The target was a HemN C-terminal domain-containing protein from Vibrio, of which the sequence used may represent a single domain. Its binding site was largely helical and combined hydrophobic side chains with several acidic ones. The binder was a 123-residue nanobody, numbered here sequentially rather than by an antibody scheme. All structures and changes in binding came from a computational model, and none was measured.

Target sequence: MQSNLCLQLHSSLHMDSLTLLRYLTLQPMGICHFAEIQSSITDYLSHPIDKVLNTLQSSDCIHLKENRIALTDFGLDFVEMNNYT

Starting nanobody sequence: QVQLVETGGGLVQAGGSLRLSCVASGGIFSSMIMGWFRQAPGKERDFVAGISRSGDRAYYQDSVKGRFTISRDNAKNTVYLQMNSLKPEDTAVYYCKAVWLTDPLRRRYSSVWGRGTLVTVSS

Predicted complex (target, then binder):
């Protein structure tokens, strides 16, 4: 099926990374539980959430500890670098 | 008023290397996060790489990871992009961007773009 064109135009791994980070900027202290973010944003990602999380952790944009995901100061700066305006 | 001037663009064969420089004037450079973006003809502007204020952390678009290196020299008010193993799809105008916090209480940021430098990679 050649129907993937529209979906591929909607999100790259970079865009999925920004989607996840922007969600965290809206959370208290930039922290949320993994189950909450998985239920809230997985449907808006084109890539598996574990791949997006690994990318962000390796770049020090988030910290993963136990069942929590926390935005870092570098992650916030990356969001601001990539604002669309 | 912060101004950014990029240099170092040019024509290079595939597999070659270029180093871009972006010199900032005005403002406090060490308080700015710096990034490189690029825009190919007919395409939207894409993020390439970003670097923290101290230069100790960097983020790269997947397509350039391992080939490009962003760095900064705060004593010279300059950010660099070392581009190795260049490919024809890297052909674009490369833009420097600076972002800094202007109001910490309201988390307000300002940003500015450079004028760009053209990189052409021939096969």
């Amino acid at each position: 099926m050649q129907s993937n064109l529209c979906l591929q135009l909607h999100s790259s791994l970079h865009m999925d990374s920004l989607t996840l980070l922007r969600y965290l900027t809206l959370q208290p202290m930039g922290i949320c539980h993994f189950a909450e973010i998985q239920s809230s944003i997985t449907d808006y990602l084109s890539h598996p959430i574990d791949k997006v999380l690994n990318t962000l952790q390796s770049s020090d944009c988030i910290h993963l500890k136990e069942n929590r995901i926390a935005l870092t100061d570098f992650g916030l700066d990356f969001v601001e670098m990539n604002n669309y305006t | 008023q912060v101004q950014l001037v990029e240099t170092g663009g040019g024509l290079v064969q595939a597999g070659g290397s270029l180093r871009l420089s972006c010199v900032a004037s005005g403002g406090i450079f060490s308080s700015m996060i710096m990034g490189w973006f690029r825009q190919a003809p007919g395409k939207e502007r894409d993020f390439v790489a970003g670097i923290s204020r101290s230069g100790d952390r960097a983020y790269y678009q997947d397509s350039v990871k391992g080939r490009f290196t962003i760095s900064r020299d705060n004593a010279k008010n300059t950010v660099y992009l070392q581009m190795n193993s260049l490919k024809p799809e890297d052909t674009a105008v490369y833009y420097c961007k600076a972002v800094w916090l202007t109001d910490p209480l309201r988390r307000r940021y300002s940003s500015v773009w450079g004028r760009g430098t053209l990189v052409t990679v021939s096969s």

Each candidate carried one binder mutation and was compared with the parent sequence, meaning the best design up to that point.

## Tryptophan at position 35

The first candidate changed G to W at position 35 in CDR1, where glycine only grazed target M81. Adding this mutation was predicted to make binding far weaker. No reliable pose emerged, perhaps because the large indole ring had no room.

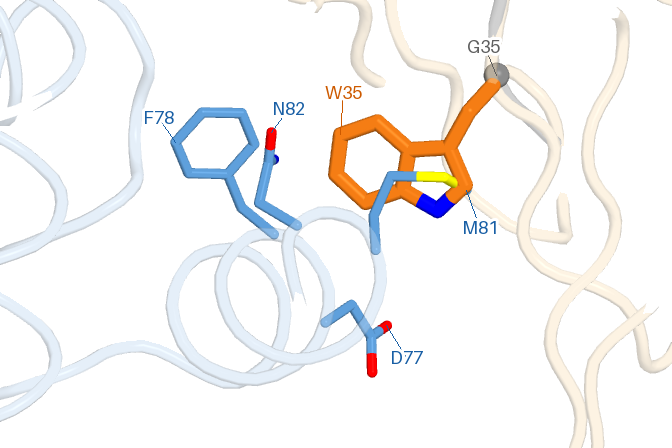
G to W at position 35, overlaid on the parent pose, with the old residue gray, the new one orange and target D77, F78, M81 and N82 blue. In every panel, a dashed line is a polar contact in that particular model; the text goes by what most predictions agree on, which may be fewer bonds.

## Glutamate at position 97

K was changed to E at position 97 in CDR3, where lysine lay against target M81 and hydrogen-bonded to its backbone. With glutamate in place, expected binding was much worse. The binder could not be placed confidently; a carboxylate cannot donate a hydrogen bond and may have been repelled by the acidic site.

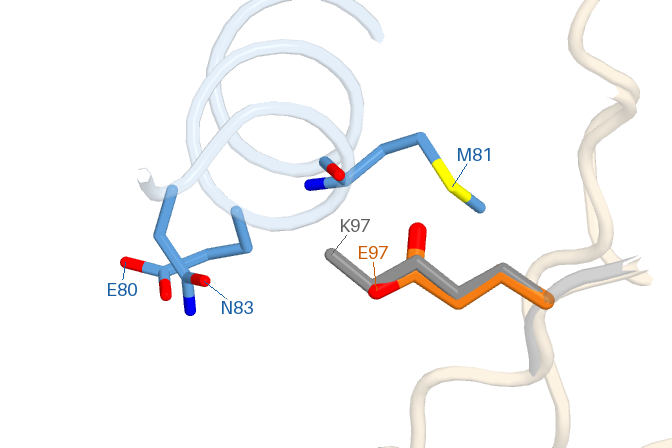
K to E at position 97, overlaid on the parent pose, with target E80, M81 and N83.

## Arginine at position 52

S was changed to R at position 52 in CDR2, where serine rested against target F74. The variant performed far worse than the parent sequence in the model. Its pose was uncertain, possibly because arginine was too long for the space.

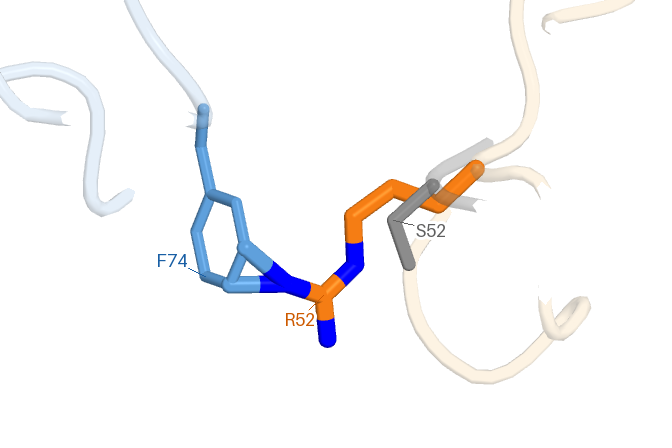
S to R at position 52, with target F74.

## Phenylalanine at position 35

G was changed to F at position 35, on the margin of target M81. The predicted effect on affinity was strongly detrimental. As with tryptophan, no dependable pose was found, again suggesting crowding.

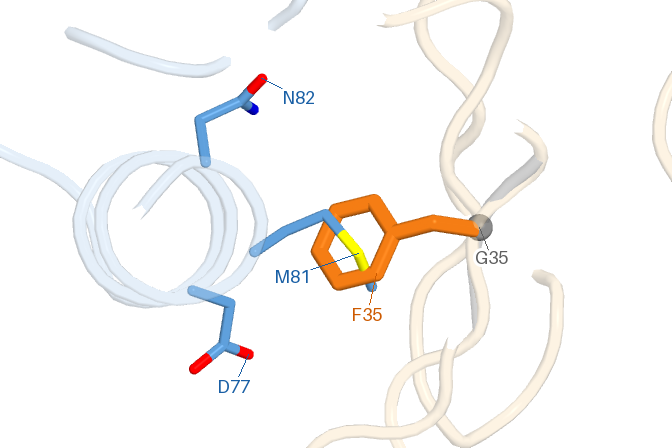
G to F at position 35, overlaid on the parent pose, with target D77, M81 and N82.

## Arginine at position 97

K was changed to R at position 97, replacing the lysine bonded to the target M81 backbone. This was expected to leave binding about the same, and the parent sequence was retained. Arginine kept the M81 contacts, bonded to the target N83 backbone and touched target Y84. The binder's R45 backbone also bonded to Y84, while its Y59 lost target S59. A long, positive hydrogen-bond donor seemed to be what mattered.

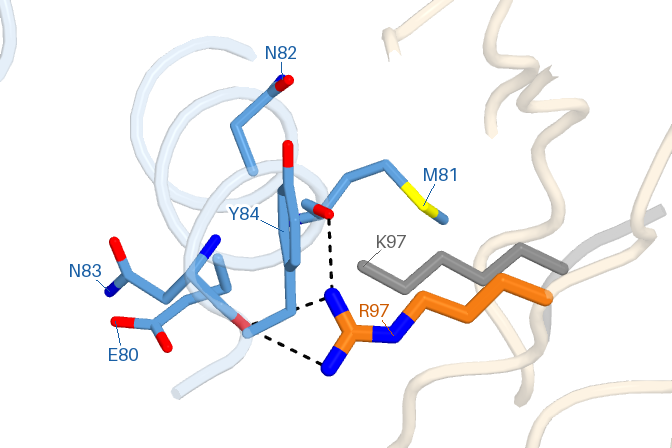
K to R at position 97, with target M81, N83 and Y84.

## Tyrosine at position 52

S was changed to Y at position 52, where serine touched target F74. With tyrosine in place, modelled binding was much poorer. The ring met target F74 and D77, but the pose shifted. Although CDR3 gained contacts, binder F47 lost target F78 and binder Y59 lost target S59, suggesting that the added bulk had displaced the nanobody.

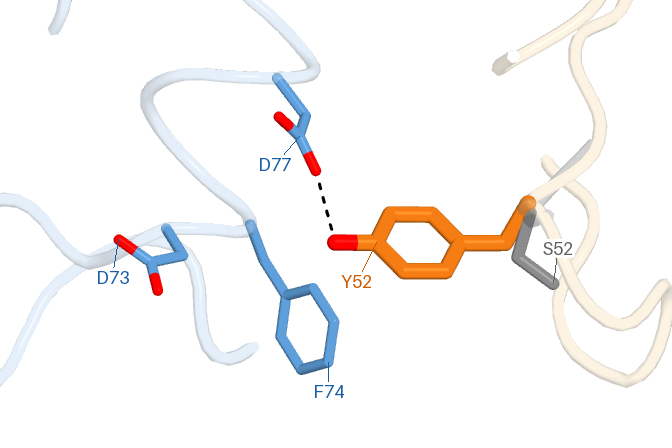
Y replacing S at position 52, with the parent binder overlaid on the new pose, near target D73, F74 and D77.

## Histidine at position 59

Y was changed to H at position 59 in CDR2, where tyrosine contacted target S59, C61, F74 and F78. This candidate outperformed the parent sequence in predicted binding and replaced it. Histidine gave up C61, kept the other contacts and hydrogen-bonded to S59. Its smaller, polar ring probably suited this boundary between a hydroxyl and aromatic side chains.

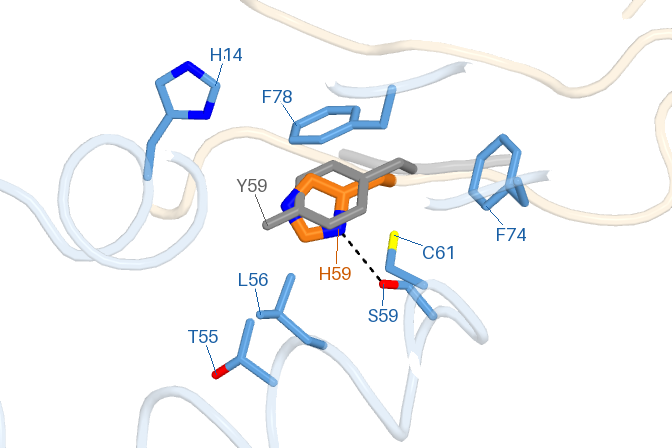
Y to H at position 59, with target S59, C61, F74 and F78.

## Arginine at position 52, alongside H59

S was changed to R at position 52 in the new parent sequence, where serine still touched target F74. The computed effect on affinity was severely detrimental. Arginine contacted F74 and formed a salt bridge with target D60, but binder R57 and H59 both lost F74. Neither that bridge nor small gains elsewhere appeared to offset the crowding.

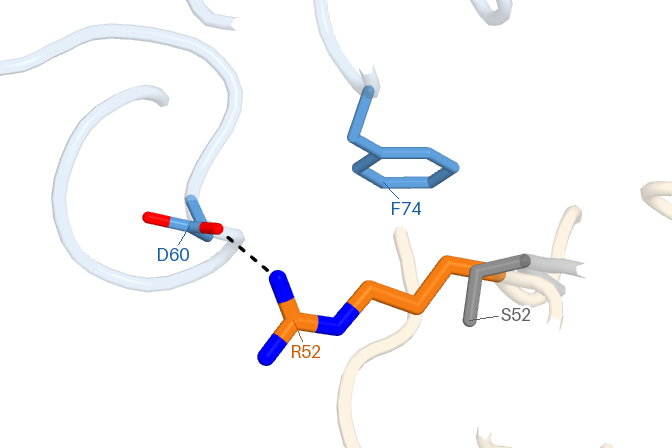
S to R at position 52, with target D60 and F74.

## Lysine at position 57

R was changed to K at position 57 in CDR2, where arginine lay against target D60 and F74 and formed salt bridges with D60 and D73. Predicted binding was essentially unchanged, so arginine stayed. Lysine kept everything except the D73 bridge, which therefore seemed dispensable.

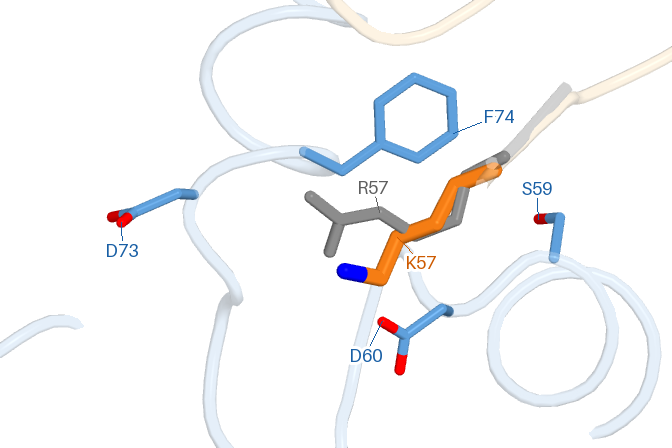
R to K at position 57, with target D60, D73 and F74.

## Tyrosine at position 53

R was changed to Y at position 53 in CDR2, where arginine formed a salt bridge with target D77. With tyrosine in place, expected binding was worse. It touched and hydrogen-bonded to D77, but a neutral hydroxyl was probably a poor substitute for the charge pair.

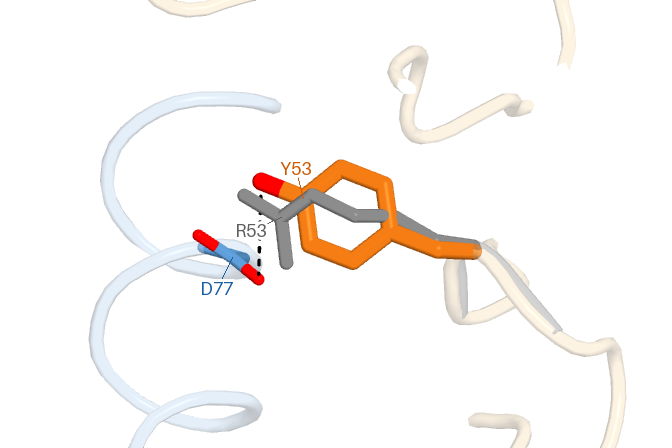
R to Y at position 53, with target D77.

## Isoleucine at position 99

V was changed to I at position 99 in CDR3, where valine contacted target M81. The variant performed better in the model and became the parent sequence. Isoleucine reached target E80 as well as M81. Binder R107 gained contact with target L76 and a salt bridge to target D77, to which binder Y109 now hydrogen-bonded. The extra carbon may have filled a gap and settled the loop.

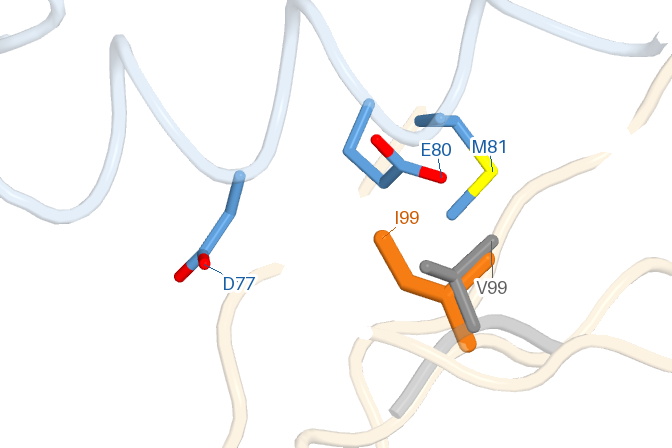
V to I at position 99, with target D77, E80 and M81.

## Glutamine at position 97

K was changed to Q at position 97, where lysine now bonded to the backbone of both target M81 and N83. The predicted effect on affinity was highly unfavorable, and no trustworthy pose resulted. Since glutamine can also donate hydrogen bonds, lysine's charge or reach was probably needed.

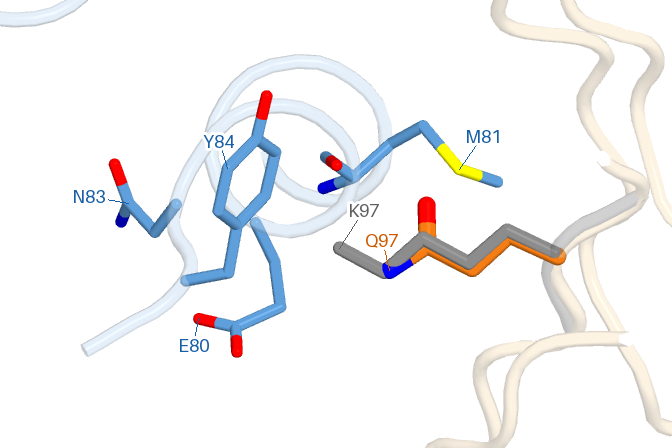
K to Q at position 97, overlaid on the parent pose, with target M81 and N83.

## Aspartate at position 35

G was changed to D at position 35, which scarcely met target M81. This mutation was expected to weaken binding greatly. The pose was unresolved, suggesting that even a short side chain fitted badly, perhaps more so when charged.

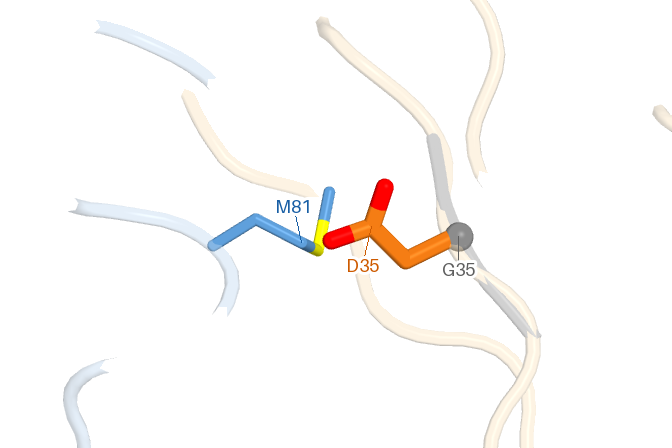
G to D at position 35, overlaid on the parent pose, with target M81.

## Serine at position 99

I was changed to S at position 99, where isoleucine lay against target E80 and M81. With serine in place, modelled binding fell sharply. Serine hydrogen-bonded to E80 but lost M81. Binder K97 also stopped packing against M81, and binder R107 lost its bridge to target D77. Hydrophobic bulk appeared more valuable here than a polar bond.

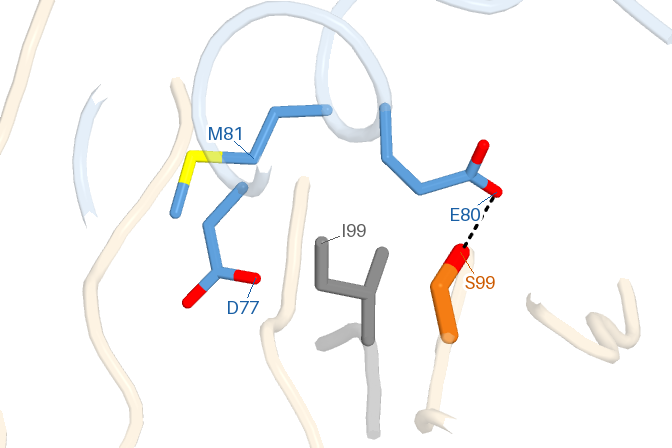
I to S at position 99, with target D77, E80 and M81.

## Phenylalanine at position 97

K was changed to F at position 97, replacing the lysine bonded to the target backbone at M81 and N83. The candidate fell far below the parent sequence in predicted binding. It yielded no credible pose, consistent with a ring that offered neither charge nor a hydrogen-bond donor.

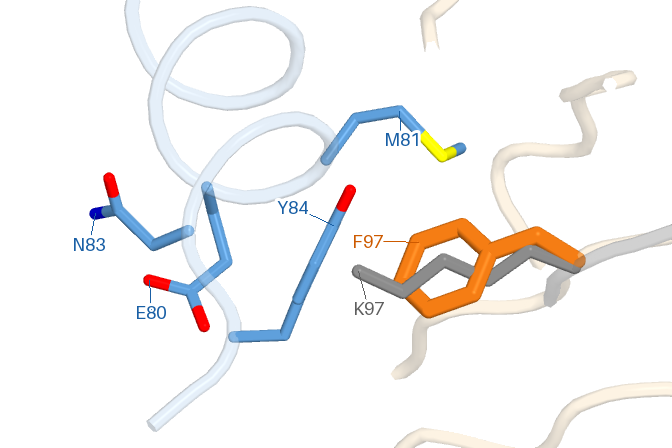
K to F at position 97, overlaid on the parent pose, with target M81 and N83.

## Methionine at position 35

G was changed to M at position 35, at the edge of target M81. The expected effect on affinity was strongly negative, and the binder could not be positioned reliably. Aromatic, acidic and flexible replacements had all fared alike, pointing to limited space or a backbone that required glycine.

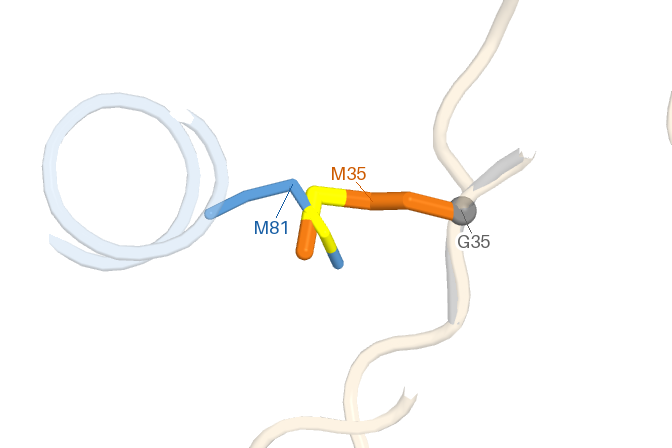
G to M at position 35, overlaid on the parent pose, with target M81.

## Phenylalanine at position 34

M was changed to F at position 34 in CDR1, where methionine only brushed target M81. The mutation made little difference to predicted binding and was not kept. Phenylalanine was equally peripheral, probably because this position usually faces the nanobody core.

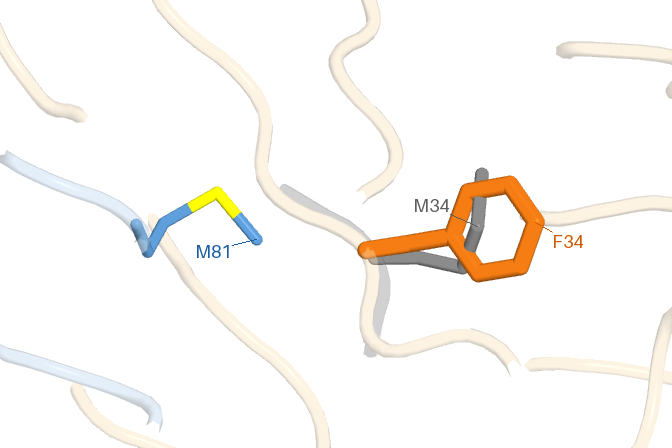
M to F at position 34, with target M81.

## Arginine at position 109

Y was changed to R at position 109 in CDR3, where tyrosine lay against target D77 and E80 and hydrogen-bonded to D77. With arginine in place, computed binding was worse. Only the E80 contact survived, and binder R107 lost both target L76 and its D77 bridge. The ring may have organized the loop in a way that extra positive charge could not.

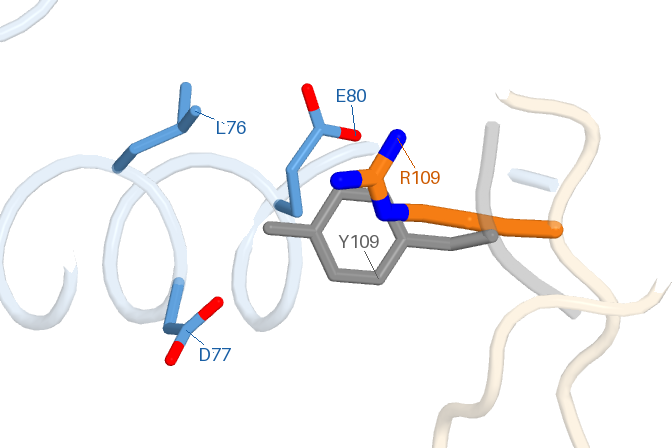
Y to R at position 109, with target L76, D77 and E80.

## The final design and the target's preferences

The best design combined Y to H at position 59 with V to I at position 99. It had a confidently modelled interface and was predicted to bind far better than the starting nanobody.

Final nanobody sequence: QVQLVETGGGLVQAGGSLRLSCVASGGIFSSMIMGWFRQAPGKERDFVAGISRSGDRAHYQDSVKGRFTISRDNAKNTVYLQMNSLKPEDTAVYYCKAIWLTDPLRRRYSSVWGRGTLVTVSS

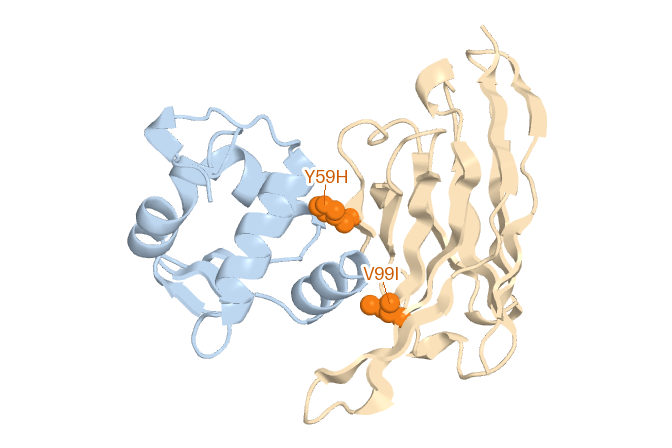
The final complex, with the target pale blue, the binder pale orange and the mutated side chains as orange spheres.

The predictions favored hydrophobic cover for target M81, supplied by binder I33, F37 and I99, together with lysine or arginine at position 97 to bond to the neighboring target backbone. Target D77 was best served by binder R53, R107 and Y109. Around target F74 and F78, the model preferred a small residue at binder position 52 and histidine at 59, bonded to target S59. Either arginine or lysine suited position 57, and framework F47, though never varied, also covered target F78.

The changes to avoid, according to the predictions, were replacing binder G35, adding bulk at 52, removing the positive charge at 53 or 97, placing a small polar residue at 99 and exchanging Y109 for arginine. Although the site was acidic, positive charge was favored only at particular positions, and a new salt bridge or hydrogen bond did not compensate for disrupted packing.